Biochemist: The target is 5-hydroxyisourate hydrolase from Nocardioides: MPTLSTHVLDAALGRPAAGVGVTLTAPDGAAIATATTDDDGRFRFPDPVAVGPHGLRFATGPWFAAQGRETFFPHVDLAFEVTESQPHFHVALLLSPFAYTTYRGS

The starting design is a 94-residue minibinder: SPSSQFAGMSEKALKRELKEQTNGLINYLKRNGEDASEFKKYLTPENFEEKFKKFAEKLFKIIEKHEGSEVGEILYRIFLQFAGIYAAMKKLRQ

In silico complex, binder last:
Amino acid sequence: MPTLSTHVLDAALGRPAAGVGVTLTAPDGAAIATATTDDDGRFRFPDPVAVGPHGLRFATGPWFAAQGRETFFPHVDLAFEVTESQPHFHVALLLSPFAYTTYRGS
Amino acid sequence: SPSSQFAGMSEKALKRELKEQTNGLINYLKRNGEDASEFKKYLTPENFEEKFKKFAEKLFKIIEKHEGSEVGEILYRIFLQFAGIYAAMKKLRQ
């Protein structure tokens, strides 16, 4: 069963986005795990996940608010497919107050 | 595509986006031990369209240096944002 990780960069400041709340959801919509990005803006989920569609919710609104920064995004929800094609999936988020980019990392 | 994200933005909005993306790129390069000093002059609103090719050439040398690493992947994705802004600004000149 594959594993998952994420990395959040504050793209407006060019720095890791430390302290972002992250929720992983299963294909049935149930929350599997909650986490917070570390000082390098990263988190690796320790448990392997089932095959199927998963979700990551990034608590971007509270994160920007704690810094006194406005944002368009109260949260960012990413849906992605977990398959047996790879042993690990890395979900990258380049986050700005009014824009973001996401991609599957190597 | 990167150009679709910026399509329909006003010139003022594109210039604001350019300034934000430039600040992020400069800081990210510095955090990763790269010299970012020349990029400030290429990425001003008045120079950006003229200097885009030179900006791209210099940035791709840094991306190539970091080939196969997460830094290289991030820099490439940051470049795509600038390419999208560039394409949108060029379309305004039609």
């Amino acid at each position: 069963m594959p594993t998952l990780s994420t990395h959040v960069l504050d793209a407006a400041l060019g720095r890791p986005a430390a302290g972002v709340g992250v929720t992983l959801t299963a294909p049935d919509g149930a929350a599997i795990a909650t986490a917070t990005t570390d000082d390098d803006g990263r988190f690796r989920f320790p448990d392997p996940v089932a095959v199927g569609p998963h979700g990551l919710r990034f608590a971007t609104g509270p994160w920007f608010a704690a810094q006194g920064r406005e944002t368009f995004f109260p949260h960012v929800d990413l849906a992605f497919e977990v398959t047996e094609s790879q042993p690990h999936f890395h979900v990258a988020l380049l986050l700005s107050p009014f824009a973001y980019t996401t991609y599957r990392g190597s | 595509s990167p150009s679709s994200q910026f399509a329909g933005m006003s010139e003022k909005a594109l210039k604001r986006e350019l300034k934000e993306q430039t600040n992020g790129l400069i800081n990210y390069l510095k955090r990763n031990g790269e010299d970012a000093s020349e990029f400030k002059k290429y990425l001003t609103p008045e120079n950006f369209e003229e200097k885009f090719k030179k900006f791209a050439e210099k940035l791709f040398k840094i991306i190539e240096k970091h080939e196969g690493s997460e830094v290289g992947e991030i820099l490439y994705r940051i470049f795509l944002q600038f390419a999208g802004i560039y394409a949108a600004m060029k379309k305004l000149r039609q």

Where do they meet?

Structural biologist: Every structure and binding outcome here is computed, not measured. Binder helix 2 lies along the target's Leu9 to Pro16 stretch, hydrogen bonding to its backbone. Helix 5 meets the target's His7, Arg42 and His90, and its tail from Leu94 to Ser106.

Biochemist: Binder Gln21, in helix 2, has no stable target contact. Would glutamine 21 to leucine disrupt binding?

Structural biologist: No, predicted binding improves, making this the current lead. Leucine finds no stable partner either, so contacts don't explain the gain.

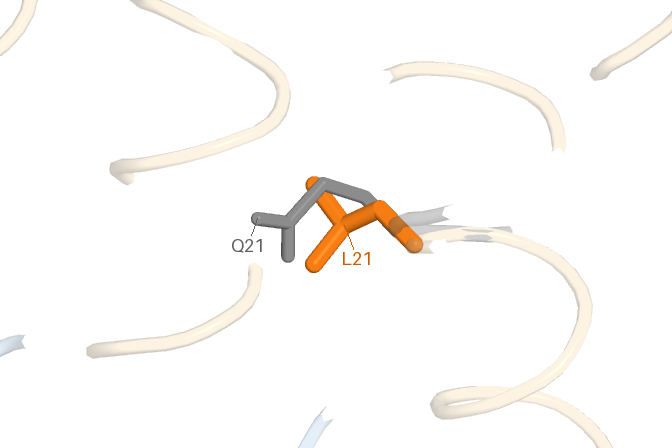
Glutamine 21 to leucine, with the old side chain gray and the new orange; target residues, blue in close-ups, are too distant to appear here. The close-ups each come from a single predicted structure, whose polar contacts are dashed; the discussion ignores those that don't recur across predictions.

Biochemist: In helix 5, Glu73 hydrogen bonds to target Ser106, and Gln81 to target Thr101. Would glutamate 73 to tyrosine with glutamine 81 to tryptophan be preferred?

Structural biologist: No, the current lead is predicted to bind far better. Tyr73 meets target Tyr103, and Trp81 spreads over a patch including Ala11, Leu94 and Tyr100. That packing apparently cannot replace the lost hydrogen bonds.

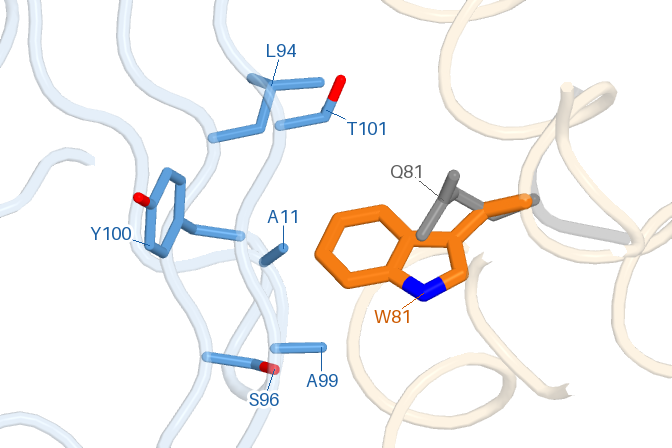
Glutamine 81 to tryptophan, beside target Ala11, Leu94, Tyr100 and Thr101.

Biochemist: Binder Glu70 forms a salt bridge with target Arg42 and hydrogen bonds to His7 and His90. Do glutamate 70 to phenylalanine, glutamate 73 to valine and glutamine 81 to asparagine help?

Structural biologist: No, predicted binding is far worse, with no reliable placement of the binder. Disturbing so much of helix 5's polar bonding is the likely cause.

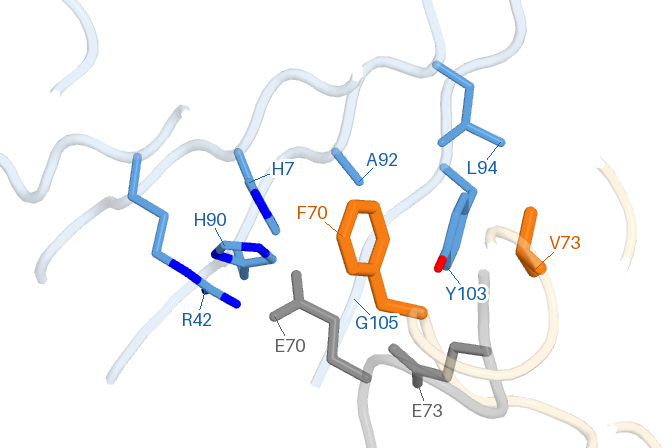
Glutamate 70 to phenylalanine and glutamate 73 to valine, near target His7, Arg42, His90 and Tyr103.

Biochemist: Binder Lys51 has no lasting contact, while Arg77 rests on target Tyr103. What is your verdict on lysine 51 to asparagine with arginine 77 to tyrosine?

Structural biologist: Favourable; computed binding rises, and both join the current lead. Tyr77 keeps the Tyr103 contact, now shared by binder Glu73. Pairing aromatic rings may help, though neither mutation is tested alone.

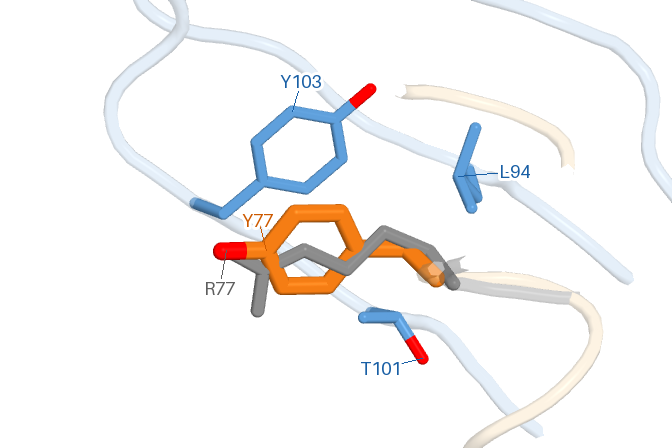
Arginine 77 to tyrosine, beside target Leu94, Thr101 and Tyr103.

Biochemist: Would tyrosine 77 to histidine and glutamine 81 to glutamate, facing target Tyr103 and Thr101 respectively, disrupt binding?

Structural biologist: No, predicted binding looks undisturbed, and the current lead stays. His77 still lies against Tyr103, while Glu81 keeps the Thr101 hydrogen bond and adds packing. Both seem to preserve the relevant chemistry.

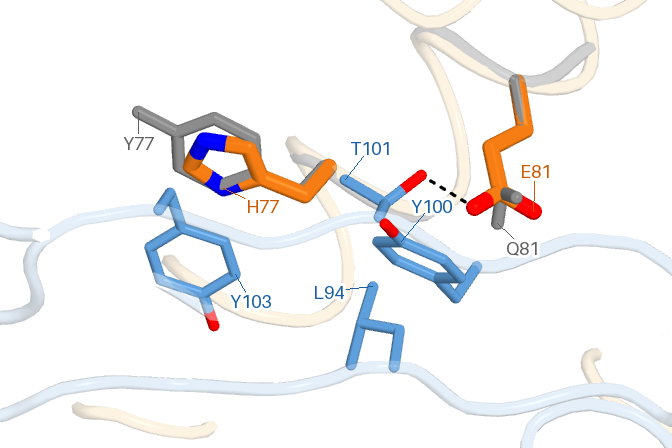
Tyrosine 77 to histidine and glutamine 81 to glutamate, near target Thr101 and Tyr103.

Biochemist: Binder Glu17 grazes target Phe98 and Ala99, Arg31 leans on Arg15, and Glu73 holds Tyr103, Gly105 and Ser106. Would glutamate 17 to leucine, arginine 31 to lysine and glutamate 73 to histidine be preferred?

Structural biologist: No, modelled binding is far weaker. Leu17 gains packing against Ala99, but Lys31 only brushes target Gly14, and His73 loses the Ser106 hydrogen bonds. Either loss could matter.

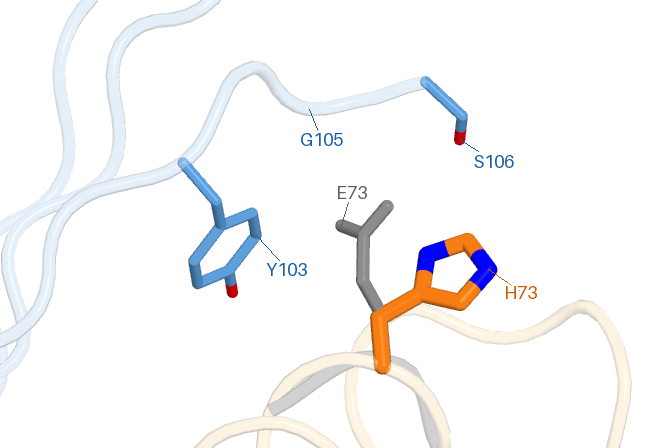
Glutamate 73 to histidine, beside target Tyr103, Gly105 and Ser106.

Biochemist: Binder Glu70 pairs with target His7 and Arg42. Does glutamate 70 to lysine improve binding?

Structural biologist: No, predicted binding falls sharply. Lysine reaches the target's Ser106 backbone but puts positive charge near Arg42, probably turning attraction into repulsion.

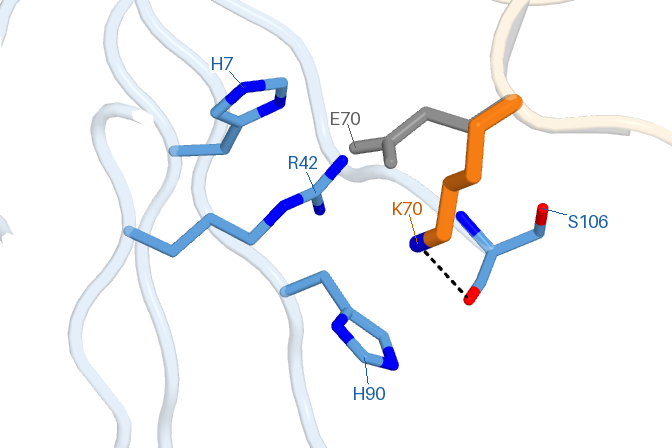
Glutamate 70 to lysine, among target His7, Arg42, His90 and Ser106.

Biochemist: Binder Pro2, Ser4 and Lys19 lack stable contacts. How do you judge proline 2 to leucine, serine 4 to glutamate and lysine 19 to arginine?

Structural biologist: Unfavourable; computed binding drops. Leu2 skims target Thr101 and some packing appears elsewhere, which leaves the drop unexplained.

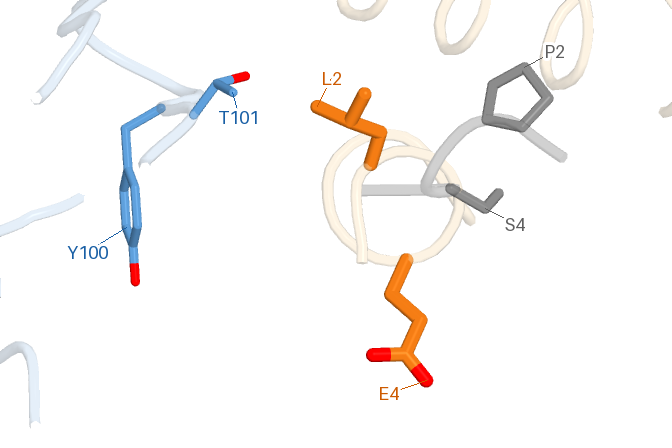
Proline 2 to leucine and serine 4 to glutamate near target Tyr100 and Thr101, with the old binder overlaid on the new pose.

Biochemist: Would glutamate 70 to valine, opposite target His7 and Arg42, disrupt binding?

Structural biologist: Yes, severely in the prediction, which finds no convincing arrangement. Since an uncharged replacement also fails, the carboxylate itself seems important.

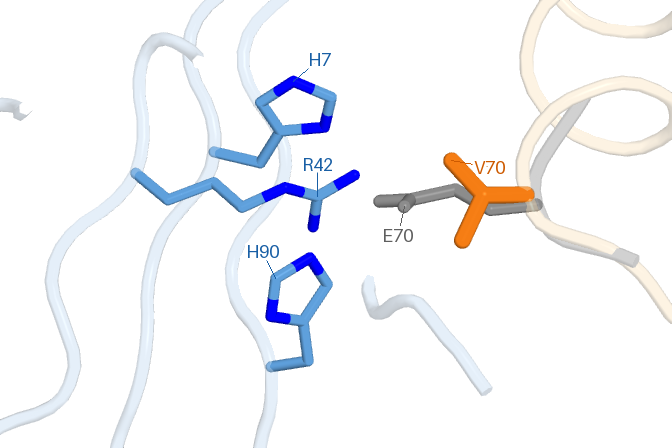
Glutamate 70 to valine, overlaid on the earlier pose beside target His7, Arg42 and His90.

Biochemist: Binder Pro2 has no regular partner, and Gln81 bonds to target Thr101. Would proline 2 to leucine with glutamine 81 to glutamate be preferred?

Structural biologist: No; neither design is predicted to bind better, so the current lead stays. Leu2 makes no lasting contact, and Glu81 again adds packing to its Thr101 bond without evident benefit.

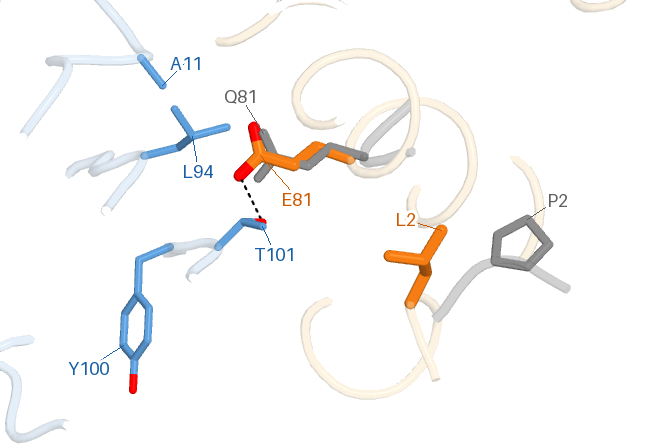
Proline 2 to leucine and glutamine 81 to glutamate, with target Ala11, Leu94, Tyr100 and Thr101.

Biochemist: Binder Ile78 lightly contacts target Leu9 and Leu94. Does isoleucine 78 to methionine help, together with glutamine 81 to glutamate beside Thr101?

Structural biologist: Yes, predicted binding rises, and both are kept. Met78 also brushes target Ala11, Glu81 bonds and packs with Thr101, and binder Phe6 meets target Ala99. Flexible methionine may suit this hydrophobic patch, but no trial isolates it.

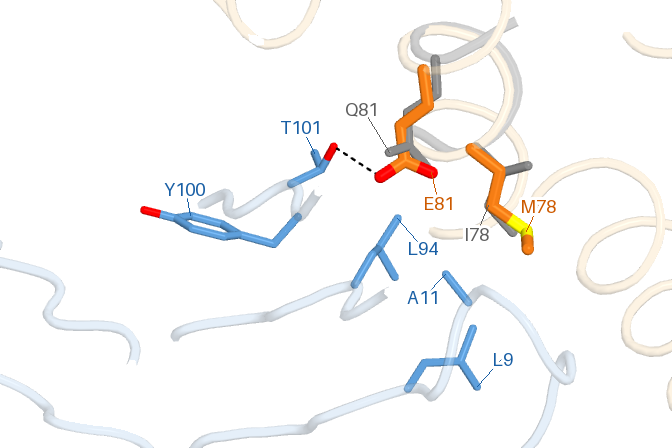
Isoleucine 78 to methionine and glutamine 81 to glutamate, near target Leu9, Ala11, Leu94 and Thr101.

Biochemist: Binder Asn27 hydrogen bonds to the target's Leu13 backbone, while Pro2 remains unengaged. What about proline 2 to threonine with asparagine 27 to tyrosine?

Structural biologist: Unfavourable; modelled binding falls steeply. Thr2 stays unengaged, and Tyr27 lies across target Leu13, Gly14 and Arg15, probably a poor exchange for the backbone bond.

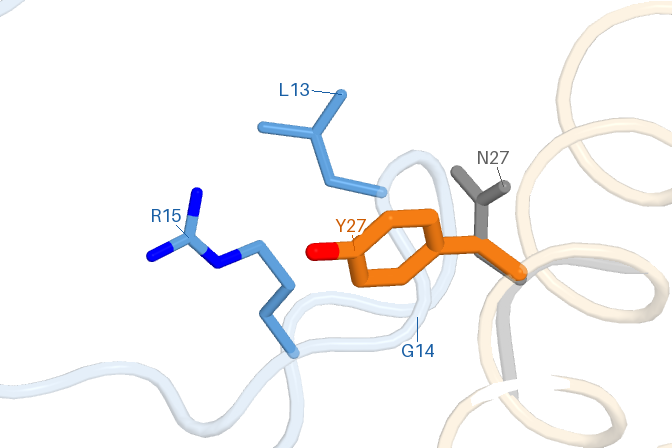
Asparagine 27 to tyrosine, beside target Leu13, Gly14 and Arg15.

Biochemist: Binder Arg16 rests on target Phe98, and Leu21 now grazes Ala11 and Ser96. Would arginine 16 to leucine with leucine 21 to tyrosine disrupt binding?

Structural biologist: Yes, predicted binding is far worse. Leu16 loses Phe98, Tyr21 only skims target Ala99, and helix 1 loses contacts with Ala99 and Tyr100. Shorter reach at 16 or extra bulk at 21 could be responsible.

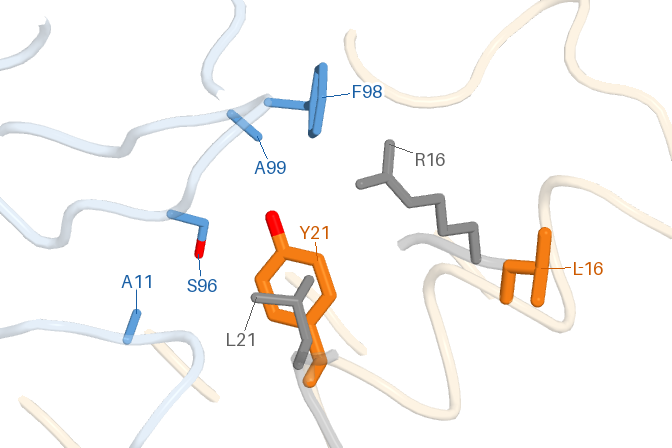
Arginine 16 to leucine and leucine 21 to tyrosine, near target Ala11, Ser96, Phe98 and Ala99.

Biochemist: Binder Gly24 and target Ala12 share a backbone hydrogen bond. Would glycine 24 to isoleucine be preferred?

Structural biologist: No, the current lead is expected to bind far better, and the variant cannot be placed reliably. Backbones this close probably leave no room for a branched side chain.

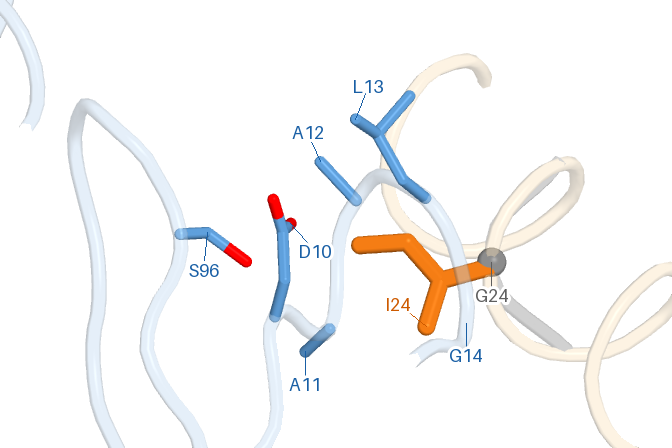
Glycine 24 to isoleucine, overlaid on the earlier pose beside target Asp10 through Gly14.

Biochemist: Binder Ala13, Lys19 and Glu49 make no consistent contacts. Do alanine 13 to leucine, lysine 19 to arginine and glutamate 49 to alanine improve binding?

Structural biologist: Yes, computed binding rises, and all three enter the current lead. Binder Leu13 reaches target Phe98, Glu17 bonds to target Ser96, and Leu21 settles against target Ala11. Covering the phenylalanine ring plausibly helps, though the contributions aren't separated.

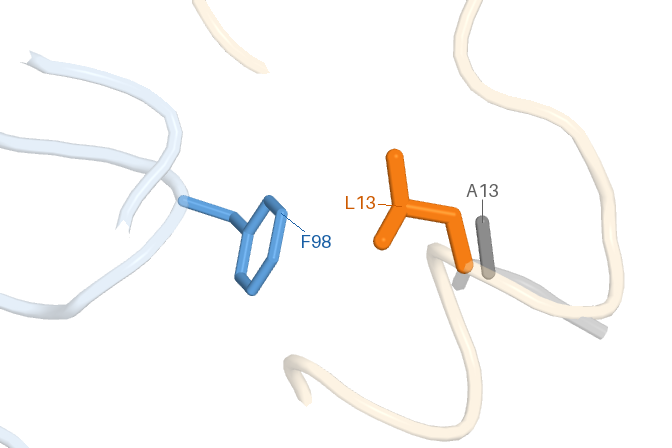
Alanine 13 to leucine, beside target Phe98.

Biochemist: Binder Leu13 covers target Phe98, and Tyr77 meets target Tyr103. What is your verdict on leucine 13 to alanine with tyrosine 77 to lysine?

Structural biologist: Unfavourable; predicted binding drops greatly. Lys77 still contacts Tyr103, but Ala13 loses Phe98 and helix 1 sheds contacts. Poorer packing around either ring may contribute.

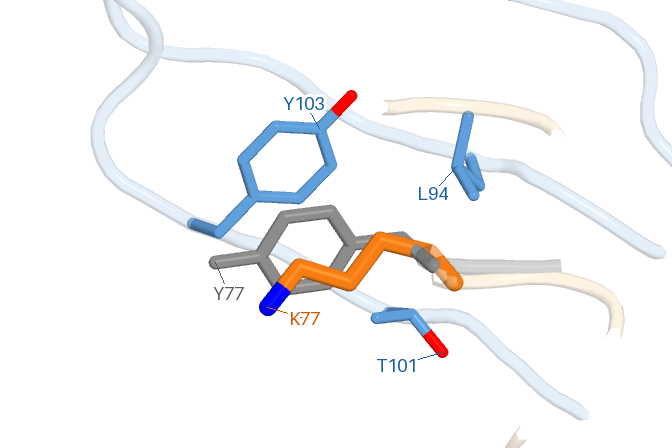
Tyrosine 77 to lysine, beside target Leu94, Thr101 and Tyr103.

Biochemist: Binder Leu21 sits against target Ala11. Would leucine 21 to valine disrupt binding?

Structural biologist: Yes, modelled binding weakens. Valine loses Ala11, apparently being too short, and helix 1 loses contacts with target Ala99 through Thr101.

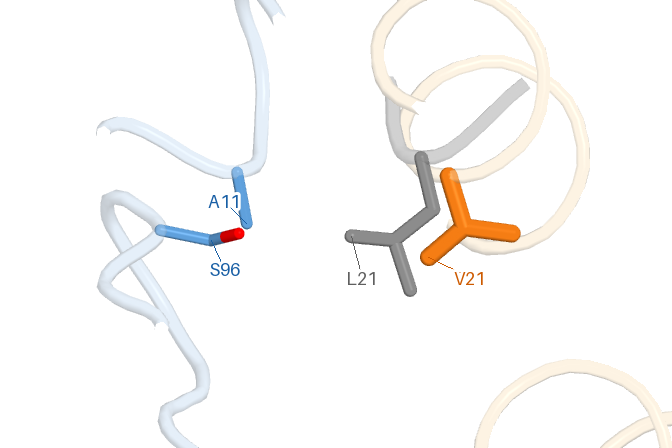
Leucine 21 to valine, near target Ala11 and Ser96.

Biochemist: Binder Glu17 hydrogen bonds to target Ser96 and lies against Phe98. Would glutamate 17 to threonine be preferred?

Structural biologist: Yes, it is predicted to bind better and becomes the current lead. Thr17 merely brushes Phe98 and Ala99, but binder Gln5 gains packing with target Ala99, and binder Arg16 with the target's Glu70. A smaller residue may let its neighbours settle closer.

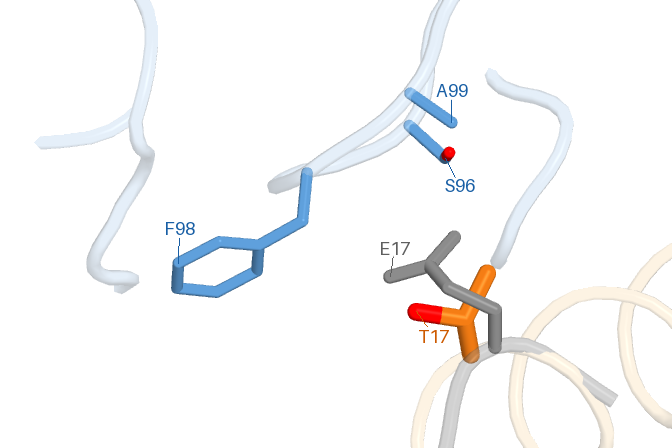
Glutamate 17 to threonine, beside target Ser96, Phe98 and Ala99.

Biochemist: Which design is best overall?

Structural biologist: The one carrying Leu13, Thr17, Arg19, Leu21, Ala49, Asn51, Tyr77, Met78 and Glu81. Its interface is confidently modelled, and its predicted binding is far better than the starting design's.

Its sequence is: SPSSQFAGMSEKLLKRTLRELTNGLINYLKRNGEDASEFKKYLTPENFAENFKKFAEKLFKIIEKHEGSEVGEILYYMFLEFAGIYAAMKKLRQ

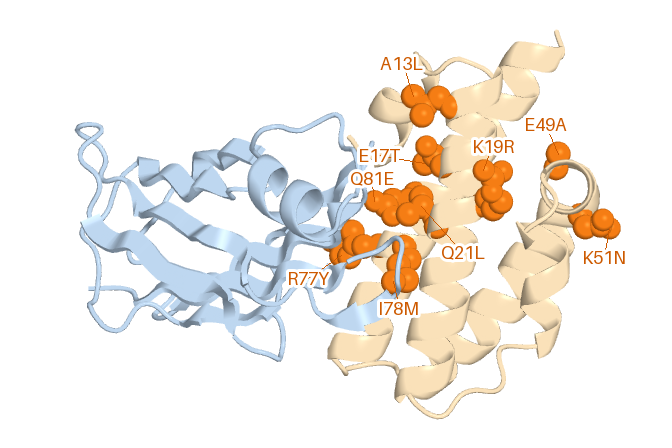
The final complex, with the target pale blue, the binder pale orange and the changed side chains as orange spheres.

Biochemist: So what does this target want from a binder?

Structural biologist: On helix 5, the predictions favor glutamate at 70 for target Arg42, glutamate at 73 for Ser106, a ring at 77 for Tyr103, and glutamine or glutamate at 81 for Thr101. On helix 2, they favor Asn23, Gly24 and Asn27 bonding to the target's backbone, leucine at 21 against Ala11, and a small threonine at 17, with binder Leu13 and Arg16 covering target Phe98. They argue against removing the negative charge at 70, adding bulk at 24, shortening the leucine at 21, or trading hydrogen bonds for large aromatic side chains.